Side-chain changes in a minibinder against a transglutaminase-like protein

The target, a transglutaminase-like domain-containing protein or one domain of it: MQIYINSLFQRFTYTRDVKHPIDNWKYPKKGFDRVFGDCEDFSLQLLYDLAGQSNWRFWWYLISFQAVIWHVTSYNGNGHAVLWFRGKWADNMERTWYTTDKMRHTRRFPYLFPLVALKLIMARIVHGKS

The starting design, a 70-residue minibinder: QLAAIIVYIIQYEVHMYLMELVDEEHRERRAAGEEDEEAAEELEEAAYEIQQAVNAILFALLFEYLRRSQ

Modelled complex:
């Protein structure tokens, strides 16, 4: 699991400063090209890589509750997204997998798979092809 | 279709319940001064395994229900 975080951190460029009413959730990319985005994009891409970059396994992990993306309030007070995968947490602020007792964020609600799908669809409609 | 939605809601509730139990156990261990990183990882793994055992039972029941409905 640590290999997947290390790989993604090497090719992930954090992109912020978008003051839009609708978040731009980007569908994860195949391959190992550089990924641009924020915390939710990091979580989505990490899960996709864990799924062997397979669309079927990616959605199966979400549907079967092997993976859950959570909306949290970060310790800085901002909205943030983190990945829970098989009992471990990861995000773009922590460079390693961690247990629940180490989390510095305040958990708010999980993004269930219909909401994840809706977010990806709405972002594509509003922001165009990304 | 309805049966699948019910199964999913139960899975969600089980996940939320187990997350609450994990939080409480970590708080109790911290209060008792019994924190250990390896033990914390084992707790998280045990909770996940219980969750997935429940999910497997739910999927088996859903499959049997759908099979009998044909």

The binder laid two helices across the target. At one end of the site lay a largely nonpolar surface formed by the target's F65, V68, W70, W84, W89, P110, L112 and F113. Toward the other lay its polar T99, T100, D101 and R107. All structures and binding effects described here were predicted by computer, not measured. Each mutant was compared with the reference, the best design up to that point, and every change names a binder residue.

The first mutant carried H15Y, in helix 1, where the histidine rested against the target's F65, V68 and W84. The change was predicted to be helpful, and the mutant became the reference. Tyrosine kept those neighbours and also reached the target's W70, packing against it and forming a hydrogen bond. It probably fitted this aromatic patch more fully than histidine had.

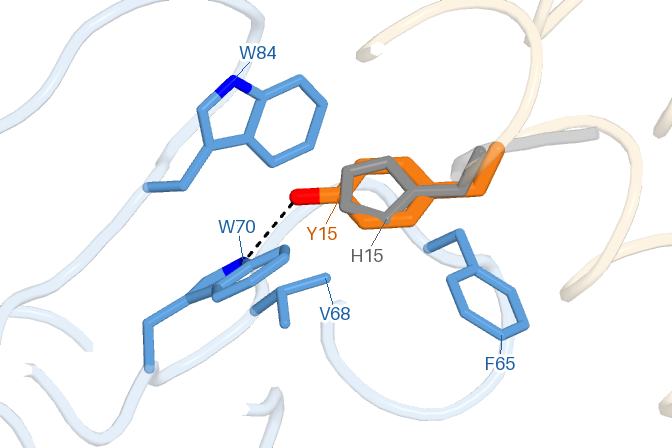
H15Y beside the target's F65, V68, W70 and W84, with the old side chain gray, the new one orange and target residues blue. Each close-up shows one of several predicted models, with close polar atoms joined by dashes; the text follows the consensus of the predictions, so the two can differ.

Q11I, a turn earlier in the helix, replaced a glutamine lying against the target's F65. The prediction was that this was very harmful, and no reliable bound arrangement emerged. Isoleucine might seem a natural partner for phenylalanine, but its branch near the backbone may have fitted poorly where the slender glutamine had lain.

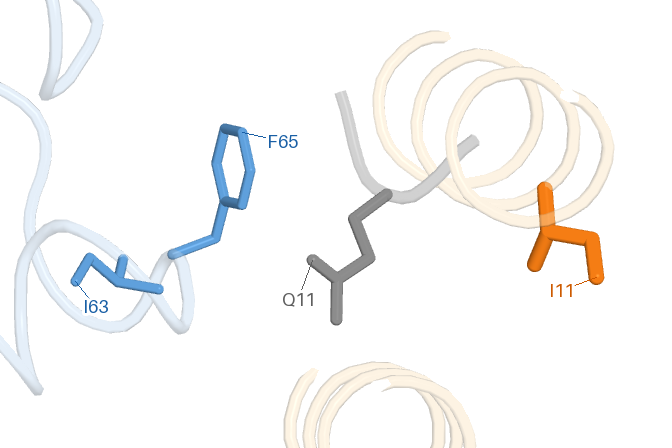
Q11I overlaid on the reference's pose, with the target's I63 and F65.

H26Q altered a helix 1 histidine that touched the target's D101. It was predicted to be harmful. Glutamine kept the contact and even added a hydrogen bond to the D101 backbone, so the contacts did not explain the loss.

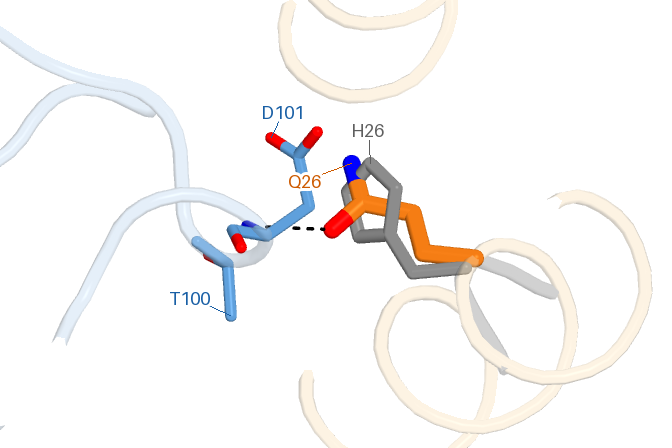
H26Q with the target's T100 and D101.

The next mutant combined E44D and S69N in helix 2. E44 touched the target's G87 and T99 and hydrogen-bonded to T100, but placed its negative charge near that of D101; S69 had no lasting target contact. Predicted to be helpful, the pair was carried forward. The shorter aspartate gave up the packing, kept the bonds to the T100 side chain and backbone, and no longer crowded D101, while N69 stayed clear of the target. Reduced repulsion was a plausible cause, although neither change was tested alone.

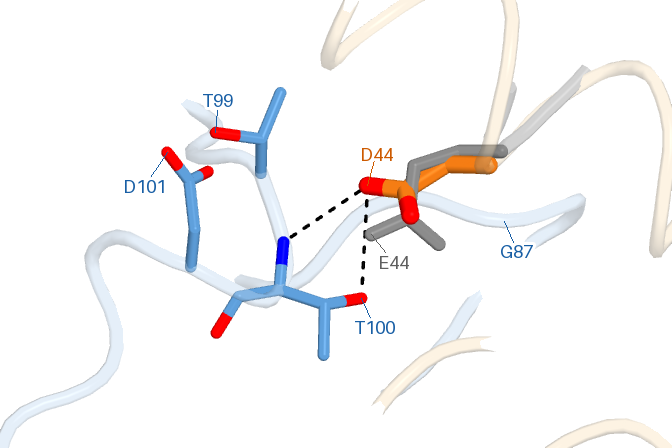
E44D with the target's G87, T99, T100 and D101.

Q1N shortened the binder's first residue, which made no steady contact with the target. The change was predicted to be helpful and joined the reference. Asparagine made no contact either, leaving the gain unexplained.

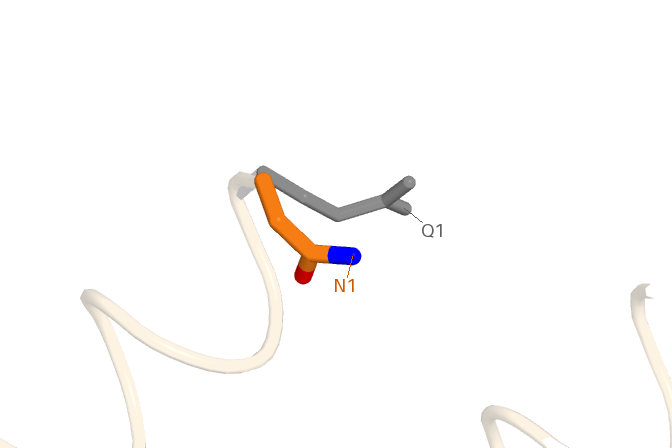
Q1N, with no target residue near enough to draw.

D36T removed a charge from the loop between the helices, also out of contact with the target. This was predicted to be harmless but no improvement, and it was not kept. Threonine remained off the interface. Nearby, the binder's E41 gained a salt bridge to the target's K88 while its E35 approached the like-charged D101, effects that may have cancelled.

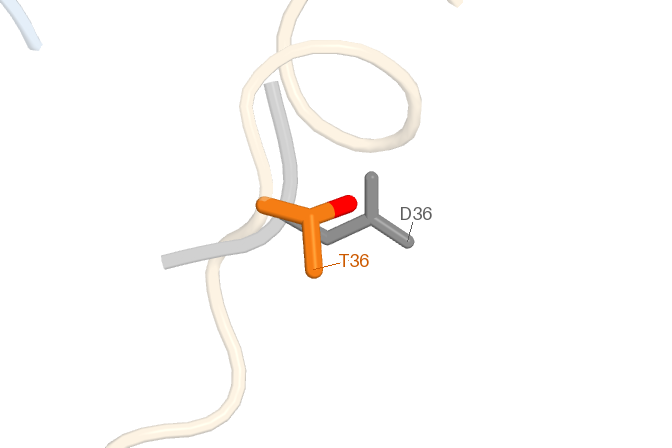
D36T, with no target residue close enough to show.

Y8T, M16E, D23E and N55H came together. Y8 had packed against the target's F65, L112, F113 and P114, and M16 against W70 and P110; D23 formed a salt bridge with R107, and N55 bonded to the S64 backbone. The combination was predicted to be very harmful, leaving no dependable model of the complex. Losing a large ring and putting a charge against nonpolar residues were both likely costs, but their shares could not be separated.

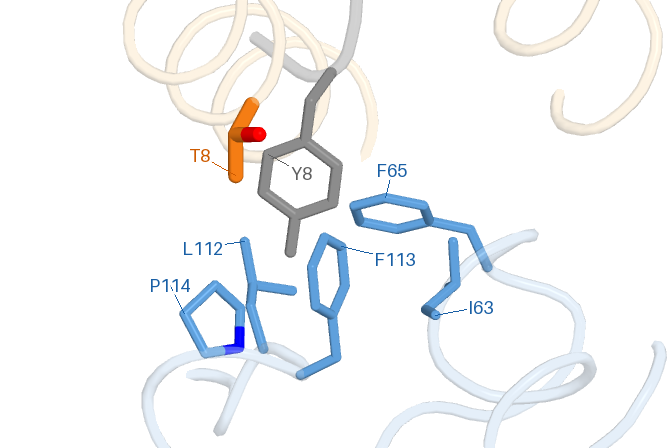
Y8T with the target's I63, F65, L112, F113 and P114.

D23N and N55A revisited the salt bridge to the target's R107 and the hydrogen bond to its S64 backbone. The predicted effect was harmful. Neutral N23 made only a hydrogen bond to R107, and A55 lost touch with the target. Either weakened link could have been responsible.

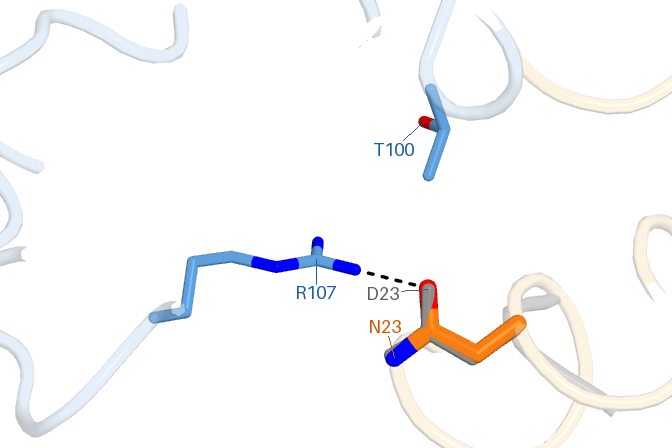
D23N with the target's T100 and R107.

E13K reversed the charge of a helix 1 residue with no regular target partner. The reversal was predicted to be harmless, with no real effect either way, and the reference stood. Lysine found no partner either, which probably explained the indifference.

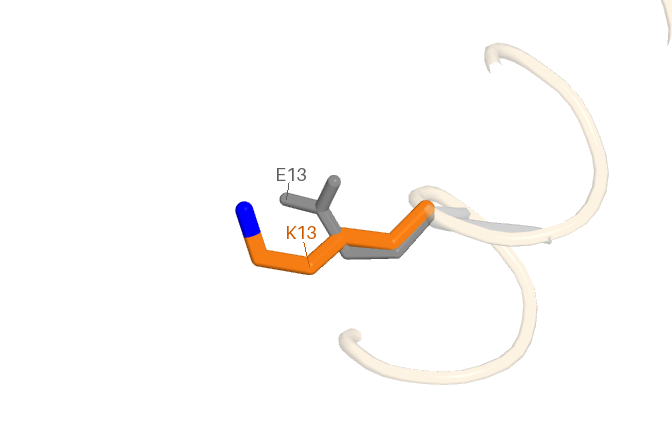
E13K, with no target residue within drawing range.

I10L and E28R in helix 1 were combined with A46R and V54I in helix 2. None of the old residues steadily touched the target. Together the changes were predicted to be helpful, and all entered the reference. The new residues also lay off the interface, so any benefit was presumably indirect, perhaps through helix stability or overall charge.

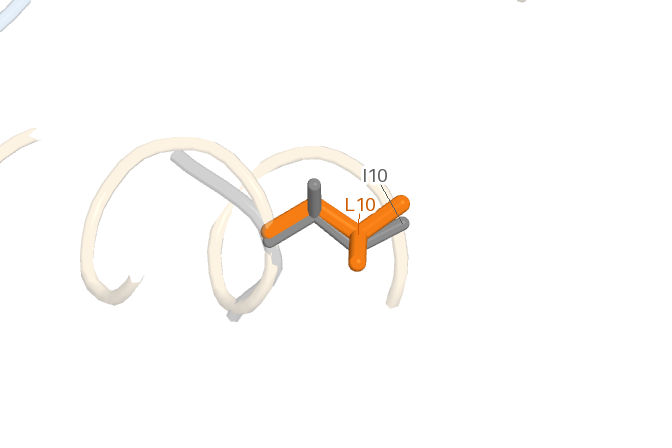
I10L, with no target residue close enough to appear.

Y15H and D44E restored two starting residues. Y15 had sat among the target's F65, V68, W70 and W84, and D44 had bonded to T100. Going back was predicted to be harmful. Histidine managed a hydrogen bond to W70 but did not pack against it, and glutamate again approached D101. This agreed with the earlier readings and suggested that the W70 bond alone was not enough.

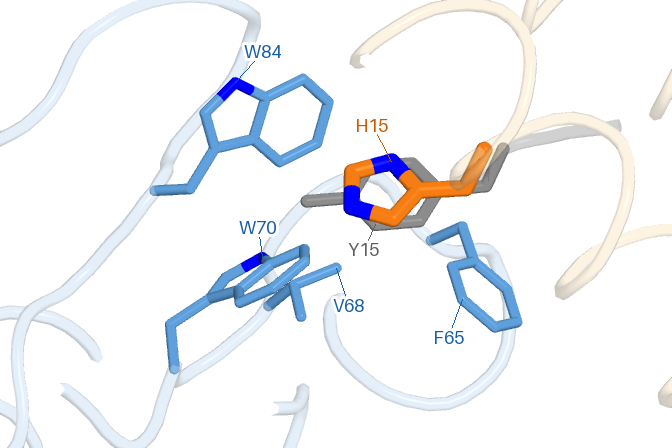
Y15H with the target's F65, V68, W70 and W84.

Another mutant carried Q11H, H26F, A40I and F59L. The old residues touched, respectively, the target's F65, its T100 and D101, its T99, and its W60. This set was predicted to be very harmful. Most of those contacts survived, but I40 shifted to D101, and the binder's Q52 lost hydrogen bonds to the S64 and F65 backbone. Those losses, or greasy side chains beside the charged D101, may have contributed.

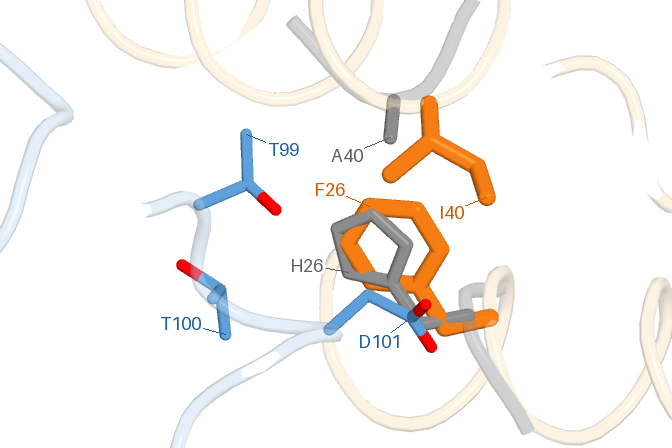
H26F and A40I with the target's T99, T100 and D101.

H26N and R30H changed the end of helix 1, where H26 lay against the target's T100 and D101 and R30 bonded to the D101 backbone. The pair was predicted to be harmless, though without benefit, and was set aside. N26 still touched D101, whereas H30 made no stable contact. The R30 bond therefore appeared dispensable, at least in this pairing.

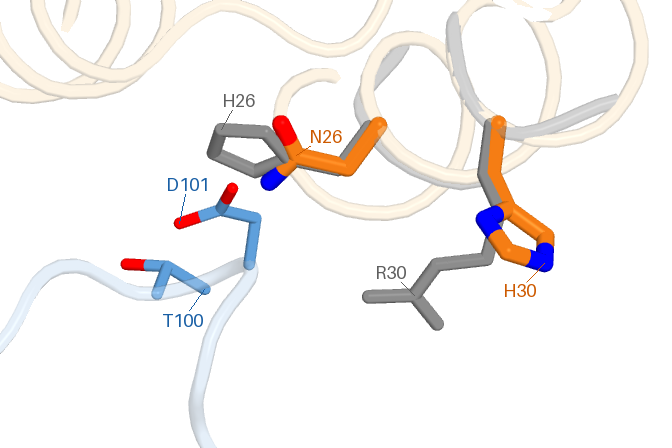
H26N and R30H with the target's T100 and D101.

Y8F, Y15I, M19A and A40E were then combined. Y8 lay on the target's F65, L112 and F113, Y15 in the aromatic patch, M19 on W84 and W89, and A40 on T99. The outcome was predicted to be very harmful, and the binder could not be placed with confidence. Shrinking residues 15 and 19 probably stripped cover from the target's tryptophans, though the other changes may have added to the damage.

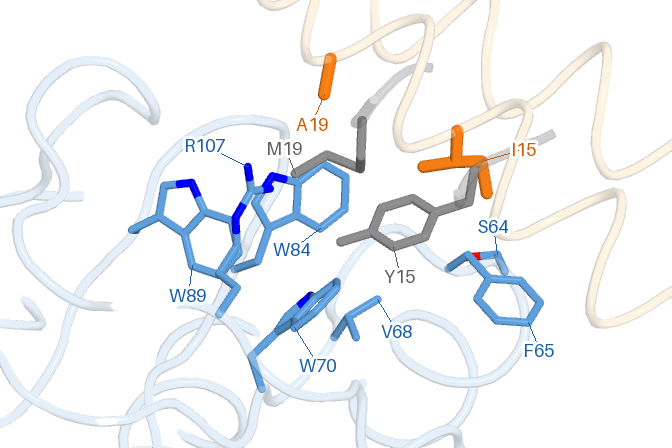
Y15I and M19A with the target's S64, F65, V68, W70, W84, W89 and R107.

Y8F, Y12F and Y15W were tried with H26P. The tyrosines surrounded the target's F65, with Y12 also touching L112, and H26 met T100 and D101. These changes, too, were predicted to be very harmful. The new rings kept their packing, and W15 reached the target's P110 but lacked the hydrogen bond to W70. Proline may have distorted helix 1, consistent with the loss of R30's backbone contact, so the rings could not be judged separately.

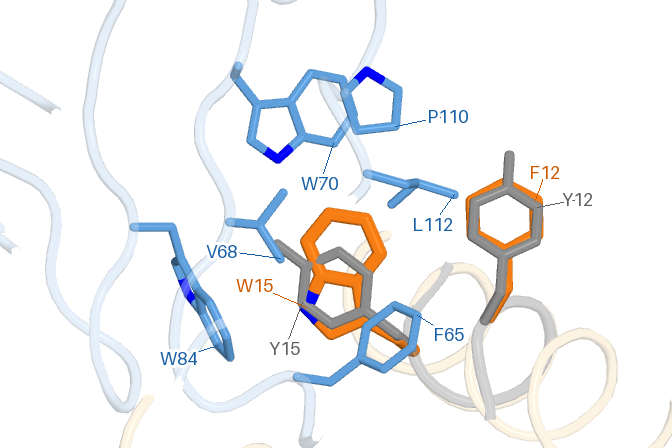
Y15W and Y12F with the target's F65, V68, W70, W84, P110 and L112.

M19Y and H26S replaced the methionine on the target's W84 and W89 and the histidine beside T100 and D101. The mutant gave no trustworthy complex, and its changes were predicted to be very harmful. A rigid ring may not have fitted where methionine could bend, but serine's part was unknown.

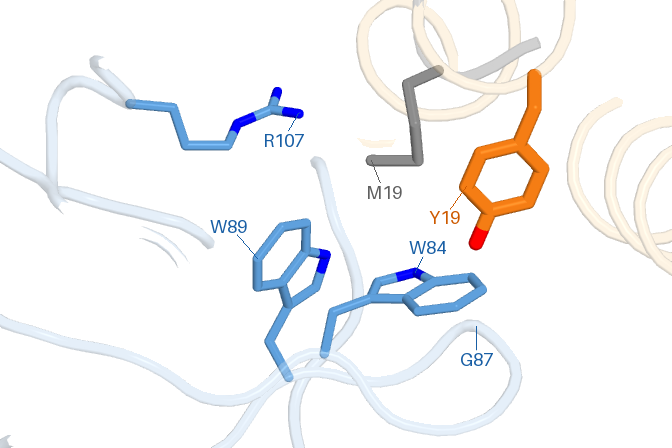
M19Y overlaid on the reference's pose, with the target's W84, G87, W89 and R107.

The best design carried Q1N, I10L, H15Y, E28R, E44D, A46R, V54I and S69N. It was predicted to bind far better than the start, with a confidently modelled interface.

Its sequence: NLAAIIVYILQYEVYMYLMELVDEEHRRRRAAGEEDEEAAEELDERAYEIQQAINAILFALLFEYLRRNQ

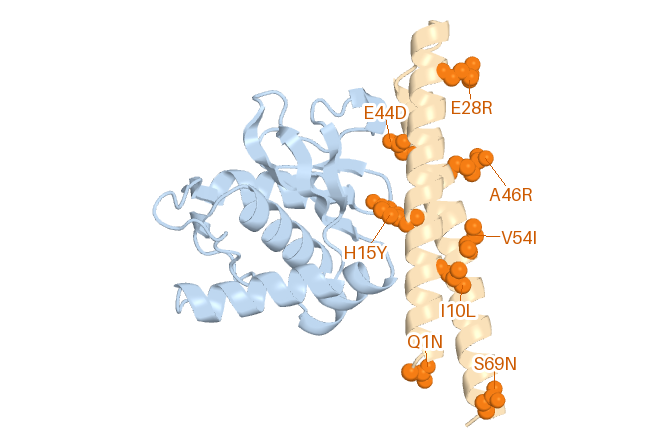
The final complex, with the target pale blue, the binder pale orange and side chains differing from the start as orange spheres.

The predictions favored a binder that covered the target's nonpolar surface with Y8, Y12, Y15, M16 and M19, supported by Y48 on the target's W84 and R86 and by F59 on its W60. Single changes gave the clearest preferences: tyrosine over histidine at 15, and glutamine over isoleucine at 11 and over none but histidine's own place at 26, where glutamine did worse. Grouped changes suggested an acid at 23 facing the target's R107, a short aspartate at 44 bonding to T100, and side-chain amides at 52 and 55 which, with Q51, met the target's S64 and F65 backbone. The predictions disfavored combinations that shrank or charged the nonpolar face, replaced the flexible methionine at 19, put proline in helix 1, or brought greasy or acidic side chains close to the target's D101.